Student: The target is LptE, a bacterial lipoprotein that helps assemble lipopolysaccharide at the outer membrane. Its sequence is: MKMNIFKRILIFSCALVMTACGYHLGAGPKAPASFGTVAVPIFVNESSEPNIQALITGALIREFNRAGVMIVNEDRAGKILTGRISGYSNTSVARSAAGTVSEYRLSVDINLVLKDRAGKILYQNPAAQLREEYFASGILEQNEQAEAEALQSGVLDFAEDEVRHMLDAVNTGLGNDRL

The starting design is a 72-residue minibinder: SERRHRKGAFLGVMRAFLKILAKNGVDAKTTIKAAKALKIAFNEFMDNGGDLDSPEEIVDFAQDFYDEFMSQ

Here is the predicted structure of the unmutated complex.
Amino acid sequence: MKMNIFKRILIFSCALVMTACGYHLGAGPKAPASFGTVAVPIFVNESSEPNIQALITGALIREFNRAGVMIVNEDRAGKILTGRISGYSNTSVARSAAGTVSEYRLSVDINLVLKDRAGKILYQNPAAQLREEYFASGILEQNEQAEAEALQSGVLDFAEDEVRHMLDAVNTGLGNDRL
Amino acid sequence: SERRHRKGAFLGVMRAFLKILAKNGVDAKTTIKAAKALKIAFNEFMDNGGDLDSPEEIVDFAQDFYDEFMSQ
């Protein structure tokens, strides 16, 4: 073990540093220029978790920007993404034998719809769910920090997935028109 | 994504590690300390270019860390 894992780390770290320096470009999907502009008004928060709408809305905006989509005001956008957050839960799903370390599942229920200016639905996900699992001990401050970190991580994954789905859905529609 | 893979690997390692601790009758205080130490060690391993791509590698990492932690 110890030699294999640590020697693998040393060898891989050296090789990765040499290759990663030159090739950290364009990770993730890119939107075609024909995708146009998007507005993302702040999501409506009907859940018990305060401020989650800012996290989710902001992450979606950042992910569109990463894909090369320009975010503009709603009155100027070619496409409008709206959403509603209807549920937030955090439940224990497993405990260690001593009951001292627990595994939790964080779940957020989201409904989102992407429309064009004519009101045509380009993409919708009425039962979207952000899920994240994490471990926490019985120490209250550490549990709150672990939950906050899990939420941030899950929001990033959710935004990556949903933007990819939106890009795919619009691209499929464009391809159908041409055929 | 790379982020999602890392999270999945960590969940697997921690689950395996907690089972090893329980099998060896490790007490509550030591379990919490060891779990915190595992999180730090796992993150350092991944930050230095490590990767765990199979269930066997995940279990091996957990067992190797257990052996190191308990040897002191």
């Amino acid at each position: 073990m110890k030699m294999n894992i640590f020697k693998r780390i040393l060898i891989f770290s050296c090789a990765l540093v040499m290759t990663a320096c030159g090739y950290h470009l364009g990770a993730g999907p890119k939107a075609p220029a024909s995708f146009g502009t998007v507005a993302v008004p702040i999501f409506v928060n009907e859940s018990s978790e305060p401020n989650i709408q800012a996290l989710i809305t902001g992450a979606l905006i950042r992910e569109f920007n990463r894909a090369g989509v320009m975010i503009v005001n709603e009155d100027r956008a070619g496409k409008i993404l709206t959403g509603r957050i209807s549920g937030y839960s955090n439940t224990s799903v497993a405990r260690s034998a001593a009951g001292t370390v627990s595994e939790y599942r964080l779940s957020v229920d989201i409904n989102l719809v992407l429309k064009d200016r004519a009101g045509k639905i380009l993409y919708q996900n009425p039962a979207a769910q952000l899920r994240e699992e994490y471990f926490a001990s019985g120490i209250l401050e550490q549990n709150e920090q672990a939950e906050a970190e899990a939420l941030q991580s899950g929001v990033l994954d959710f935004a990556e997935d949903e933007v990819r789905h939106m890009l795919d859905a619009v691209n499929t529609g464009l391809g159908n028109d041409r055929l | 994504s790379e982020r999602r893979h890392r999270k999945g690997a960590f969940l697997g390692v921690m689950r395996a590690f907690l089972k090893i601790l329980a099998k060896n009758g490790v007490d509550a205080k030591t379990t919490i300390k060891a779990a915190k130490a595992l999180k730090i060690a796992f993150n350092e391993f991944m930050d230095n270019g490590g990767d765990l791509d199979s269930p066997e590698e995940i279990v091996d990492f957990a067992q190797d860390f257990y052996d190191e932690f308990m040897s002191q």

Where on the target does it sit?

Tutor: On a largely acidic surface. Binder helix 1 lies across target strand residues E103, E132, E133 and F135 and reaches a helix bearing D157, E160 and D161. Binder helix 2 meets target loop residues T100 and S137. All structures and binding changes here are a computational model's predictions, not observations.

Student: Would A28->K/I32->A be predicted to bind better or worse than the starting design?

Tutor: Neither; about the same, so the start remains our working design. In helix 2, K28 keeps alanine's contact with target T100 and adds a backbone hydrogen bond to it, while A32 gives up most of isoleucine's packing against T100 and S137. A gain may be offsetting a loss.

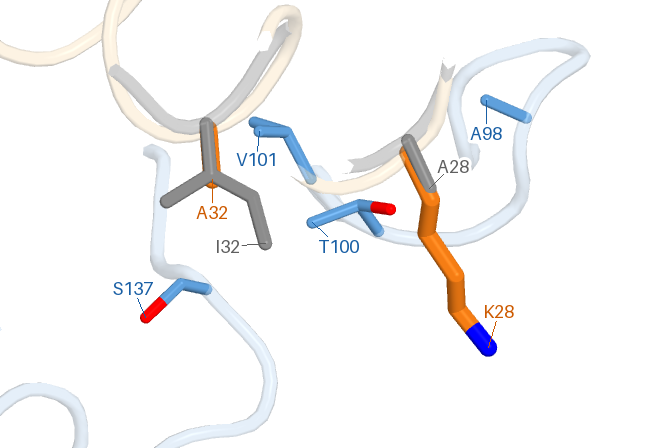
A28->K/I32->A near target T100, V101 and S137, with old side chains gray, new ones orange and target residues blue. Throughout, dashed lines are the polar contacts of just the one model drawn; some don't hold up in repeat predictions, and the text doesn't count them.

Student: How do the predictions sort L11->K: stronger binder, weaker binder or no change?

Tutor: Stronger binder, and it becomes the working design. Leucine in helix 1 rests against target E133 and F135. Lysine keeps both contacts and adds salt bridges to E132 and E133, probably suiting this spot because its long hydrocarbon stem ends in a positive charge. The binder shifts: its R4 gains a hydrogen bond to the target's D157 backbone, and its R15 trades a bridge to E133 for contact with F135.

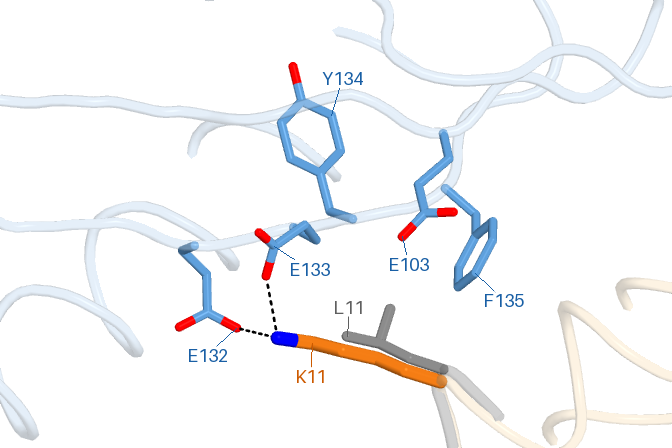
L11->K with target E132, E133 and F135.

Student: Should M14->W be considered a downgrade from the working design?

Tutor: Yes, a predicted downgrade. Methionine in helix 1 lies against target F135, and tryptophan reaches V101 as well. Binder T31 also gains V101, but binder R15 and L18 lose F135, and A22 loses A97. The bulky ring seems to gain its contact at its neighbors' expense.

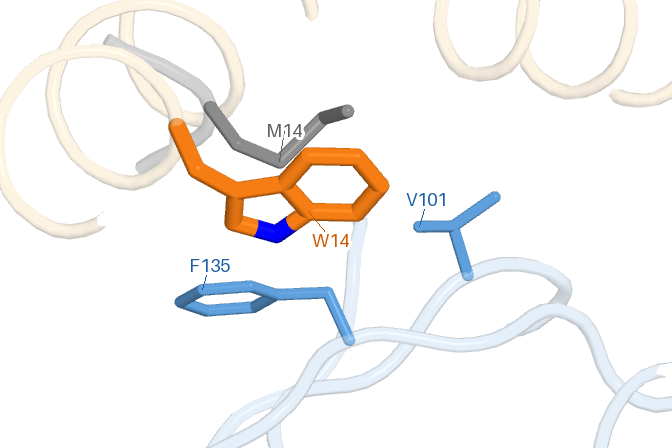
M14->W with target V101 and F135.

Student: Is predicted binding enhanced by K7->R/F10->M?

Tutor: No, greatly diminished. In helix 1, K7 forms salt bridges with target E132 and D157 and a hydrogen bond with S153, while F10 only grazes F135. The variant cannot be placed reliably, so there are no new contacts to explain the loss, and neither change can be blamed alone.

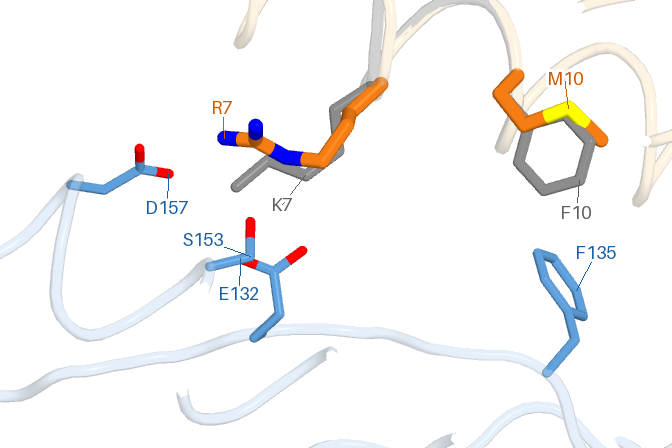
K7->R/F10->M laid onto the earlier design's pose, with target E132, F135, S153 and D157.

Student: Would R15->Y bind better or worse than the working design?

Tutor: Worse, the model predicts. Arginine in helix 1 pairs with target E103 and leans on F135. Tyrosine touches both, plus R95, but offers E103 a hydrogen bond in place of a salt bridge. The binder moves, and although its K11 picks up E103, its R4 loses hold of D157. The missing charge and the movement may both contribute.

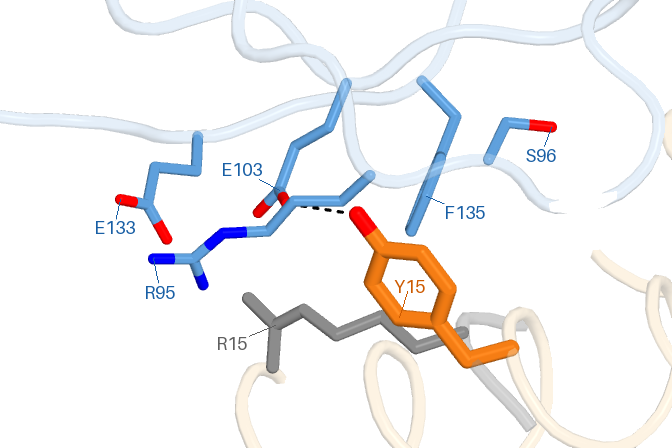
R15->Y with target R95, E103 and F135.

Student: Where does R4->Y/L18->N belong: stronger, weaker or no change?

Tutor: Much weaker in the prediction, with no dependable bound arrangement. In the working design, R4 bridges to target D157, E160 and D161, and L18 nestles against V101 and F135. Helix 1 thus loses a positive charge and a hydrophobic side chain together, and either could be responsible.

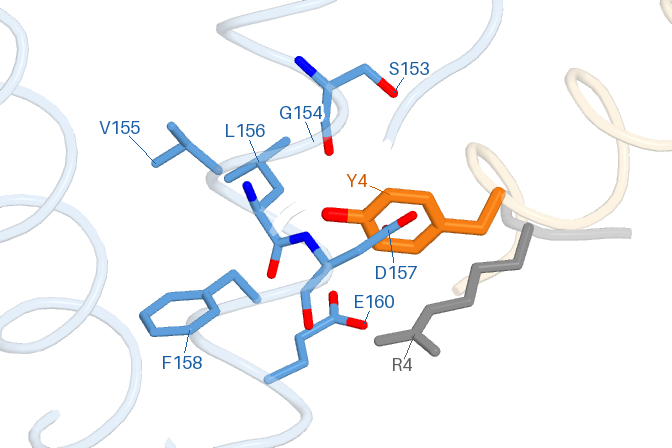
R4->Y laid onto the earlier design's pose, with target L156, D157 and E160.

Student: Would you count A28->G as a downgrade?

Tutor: No, a predicted upgrade, and it joins K11 in the working design. Alanine's packing against target T100 gives way to a backbone hydrogen bond with that residue. Binder T31 gains contact with V101, while binder A22 loses A97. Removing the methyl group plausibly lets helix 2 settle closer to the target loop.

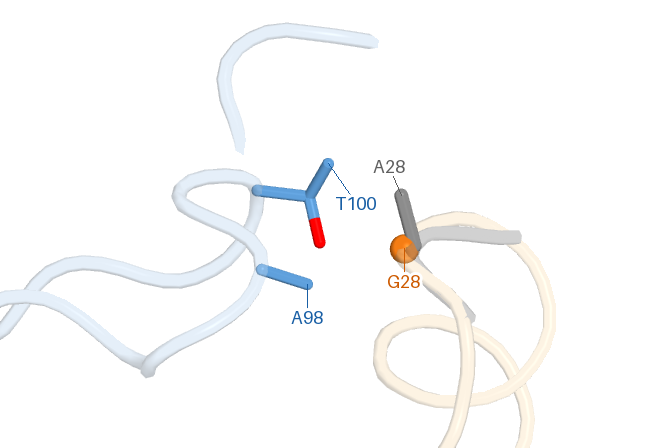
A28->G with target A98 and T100, the old binder laid onto the new pose.

Student: Does L18->W enhance binding in the model?

Tutor: No, it diminishes it sharply. Leucine touches target V101 and F135. Tryptophan keeps those and spreads over A94, R95, S96, S102 and E103, while binder T31 loses V101. The ring may be too large to fit comfortably beside the loop; touching more residues need not mean fitting better.

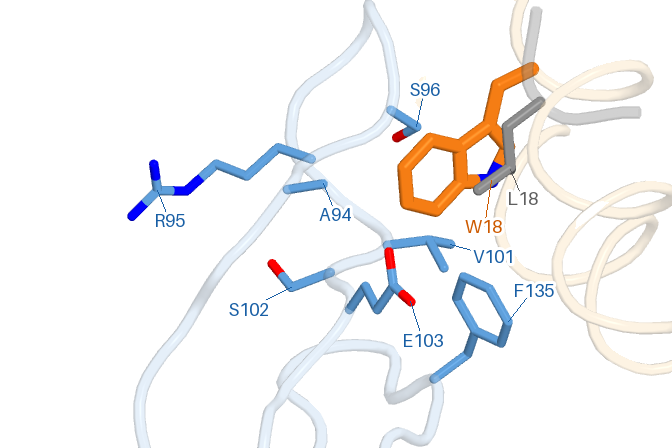
L18->W with target S96, V101, E103 and F135.

Student: Is F61->Y expected to bind better or worse?

Tutor: Neither; about the same, so F61 stays. This position is in binder helix 3, and it makes no lasting contact with the target, with or without the added hydroxyl.

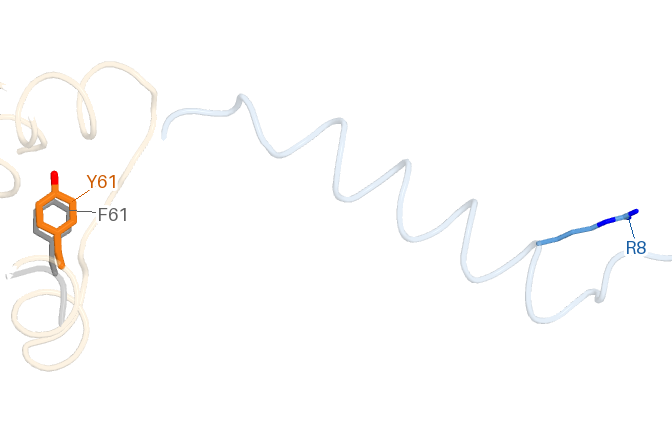
F61->Y with target R8.

Student: Which bin takes R15->E/F45->Y: stronger, weaker or no change?

Tutor: A far weaker predicted binder, which the model cannot position with confidence. Glutamate puts a negative charge where R15 pairs with target E103, whereas binder F45, in helix 2, has no stable target contact to lose. That casts suspicion on position 15, though the pair alone cannot settle it.

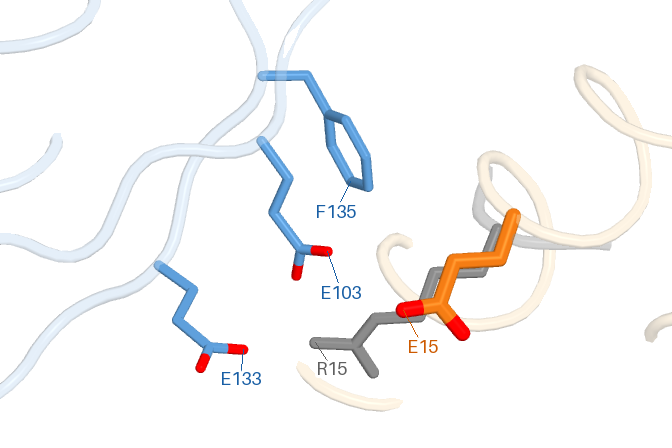
R15->E, from the paired changes, with target E103, E133 and F135.

Student: Is R15->E by itself a downgrade?

Tutor: Yes, a large predicted downgrade, again without a reliable placement, so this change is enough to do the damage. Glutamate cannot replace arginine's salt bridge and is probably repelled by target E103 and E133. Together with tyrosine's milder loss, this suggests a preference for positive over neutral, and neutral over negative.

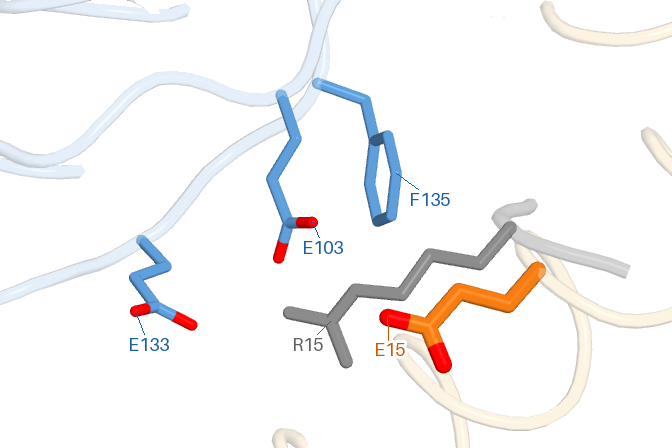
R15->E with target E103, E133 and F135.

Student: Is modelled binding enhanced by K11->Q?

Tutor: No, greatly diminished. Lysine's salt bridges to target E132 and E133 and its packing against E133 and F135 are replaced by just a hydrogen bond to the E133 backbone. New contacts elsewhere, from binder R15, F45 and N48 to target E133, I9 and S13 respectively, do not compensate. Glutamine apparently supplies neither lysine's charge nor the packing that leucine also offers.

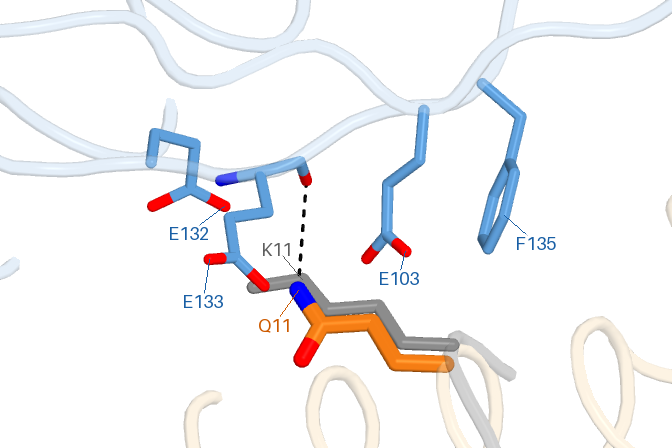
K11->Q with target E132, E133 and F135.

Student: Would E2->S fare better or worse than the working design?

Tutor: Neither; predicted binding is about the same, and E2 stays. Removing a negative charge might seem useful against an acidic site, but at this position early in helix 1, neither side chain steadily engages the target.

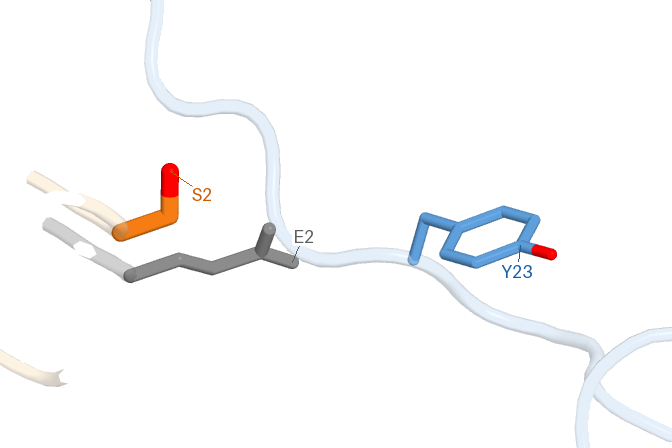
E2->S with target Y23.

Student: How would you sort E68->Q: stronger, weaker or no change?

Tutor: No real change in the prediction, so it is not carried forward. Neither the acid nor its neutral amide makes a persistent target contact from this spot in helix 3.

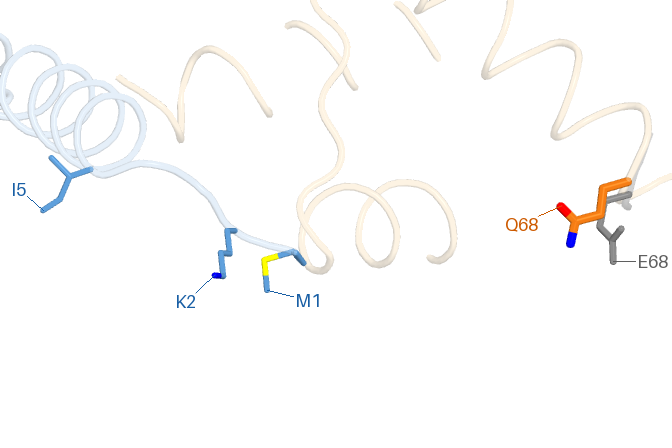
E68->Q with target M1, K2 and I5.

Student: Should we regard R4->L as a downgrade?

Tutor: Yes, a large one in the model. Arginine bridges to target D157 and D161 and hydrogen-bonds to the D157 backbone, while leucine merely brushes D157. The binder shifts, its K11 loses the E132 bridge and F135 contact, and its T31 loses V101, although R15 gains a bridge to E133. R4 appears to anchor this end of helix 1, despite the like charge of target R164 nearby.

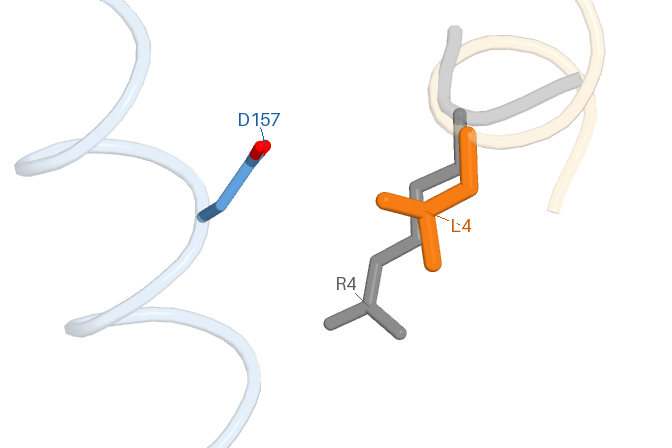
R4->L with target D157, the old binder laid onto the new pose.

Student: Does G28->F enhance predicted binding?

Tutor: No, it falls steeply. Phenylalanine lies against target T100, but glycine's backbone hydrogen bond disappears, and binder T31 and I32 lose V101 and T100 respectively. The ring probably props helix 2 away from the loop. Length alone seems not to be the problem, since flexible lysine makes that hydrogen bond when paired with I32->A.

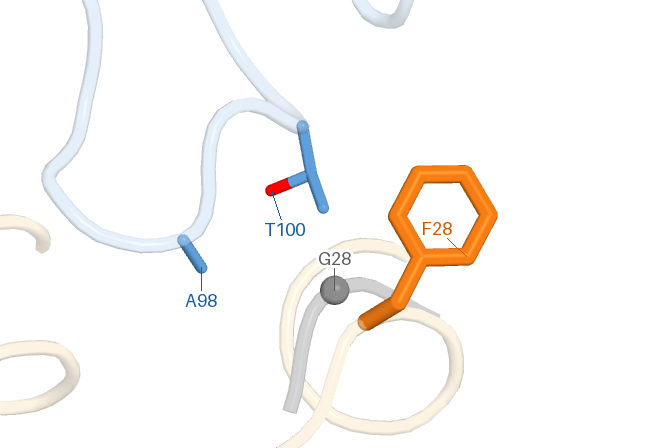
G28->F with target A98 and T100.

Student: Would K7->Y/K36->A bind better or worse?

Tutor: Far better, by prediction, and both changes enter the working design. Y7 gives up lysine's salt bridges to target E132 and D157 and its hydrogen bond to S153. It instead lies against both E132 and S153 and hydrogen-bonds to the E133 backbone. Position 36, in helix 2, only skims target Q142 before and after. The contacts point to tyrosine, whose ring may fill the space between strand and helix, but neither change is tested alone.

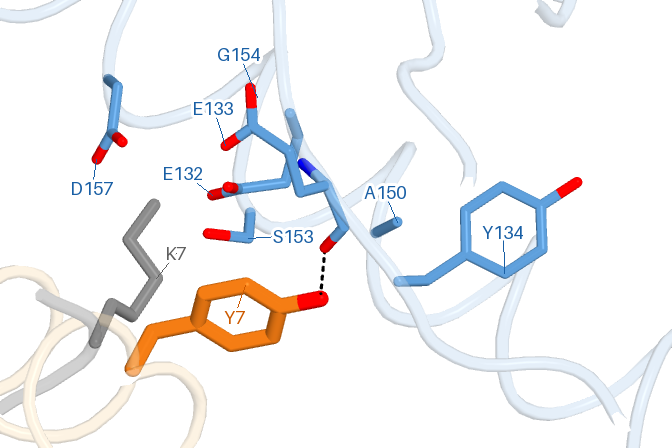
K7->Y with target E132, E133, S153 and D157.

Student: Which design is best overall?

Tutor: The one carrying K7->Y/L11->K/A28->G/K36->A. It is predicted to bind far better than the start, with a confidently modelled interface. Its sequence is: SERRHRYGAFKGVMRAFLKILAKNGVDGKTTIKAAAALKIAFNEFMDNGGDLDSPEEIVDFAQDFYDEFMSQ

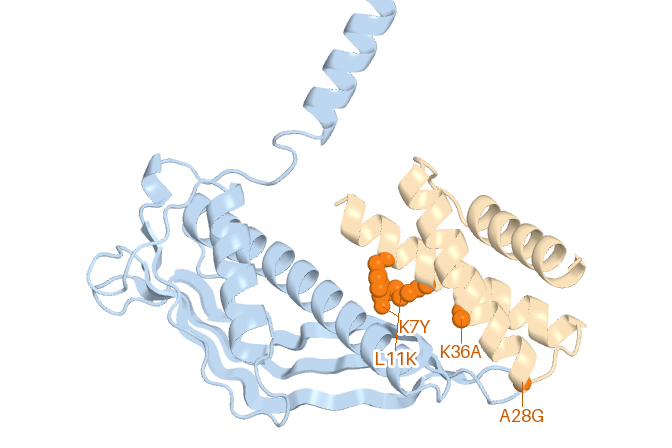
The whole final complex, with the target pale blue, the binder pale orange and side chains that differ from the start as orange spheres.

Student: What does this target want from a binder?

Tutor: The predictions favor positive side chains along helix 1 that meet particular target acids: R4 at D157 and D161, K11 at E132 and E133, and R15 at E103. Binder R3 and K39 also form salt bridges, though no variant tests them. At position 7 they favor tyrosine's packing and backbone hydrogen bond, at least alongside A36. Around target F135 and V101 they favor medium-sized hydrophobic residues, M14 and L18. On helix 2 they favor glycine at 28, its backbone bonded to target T100, with T31 and I32 resting against the same loop.

They argue against removing the charge at binder positions 4, 11 or 15, reversing it at 15, and putting bulky aromatic rings at 14, 18 or 28. The modest changes away from the interface, at 2, 61 and 68, make little predicted difference.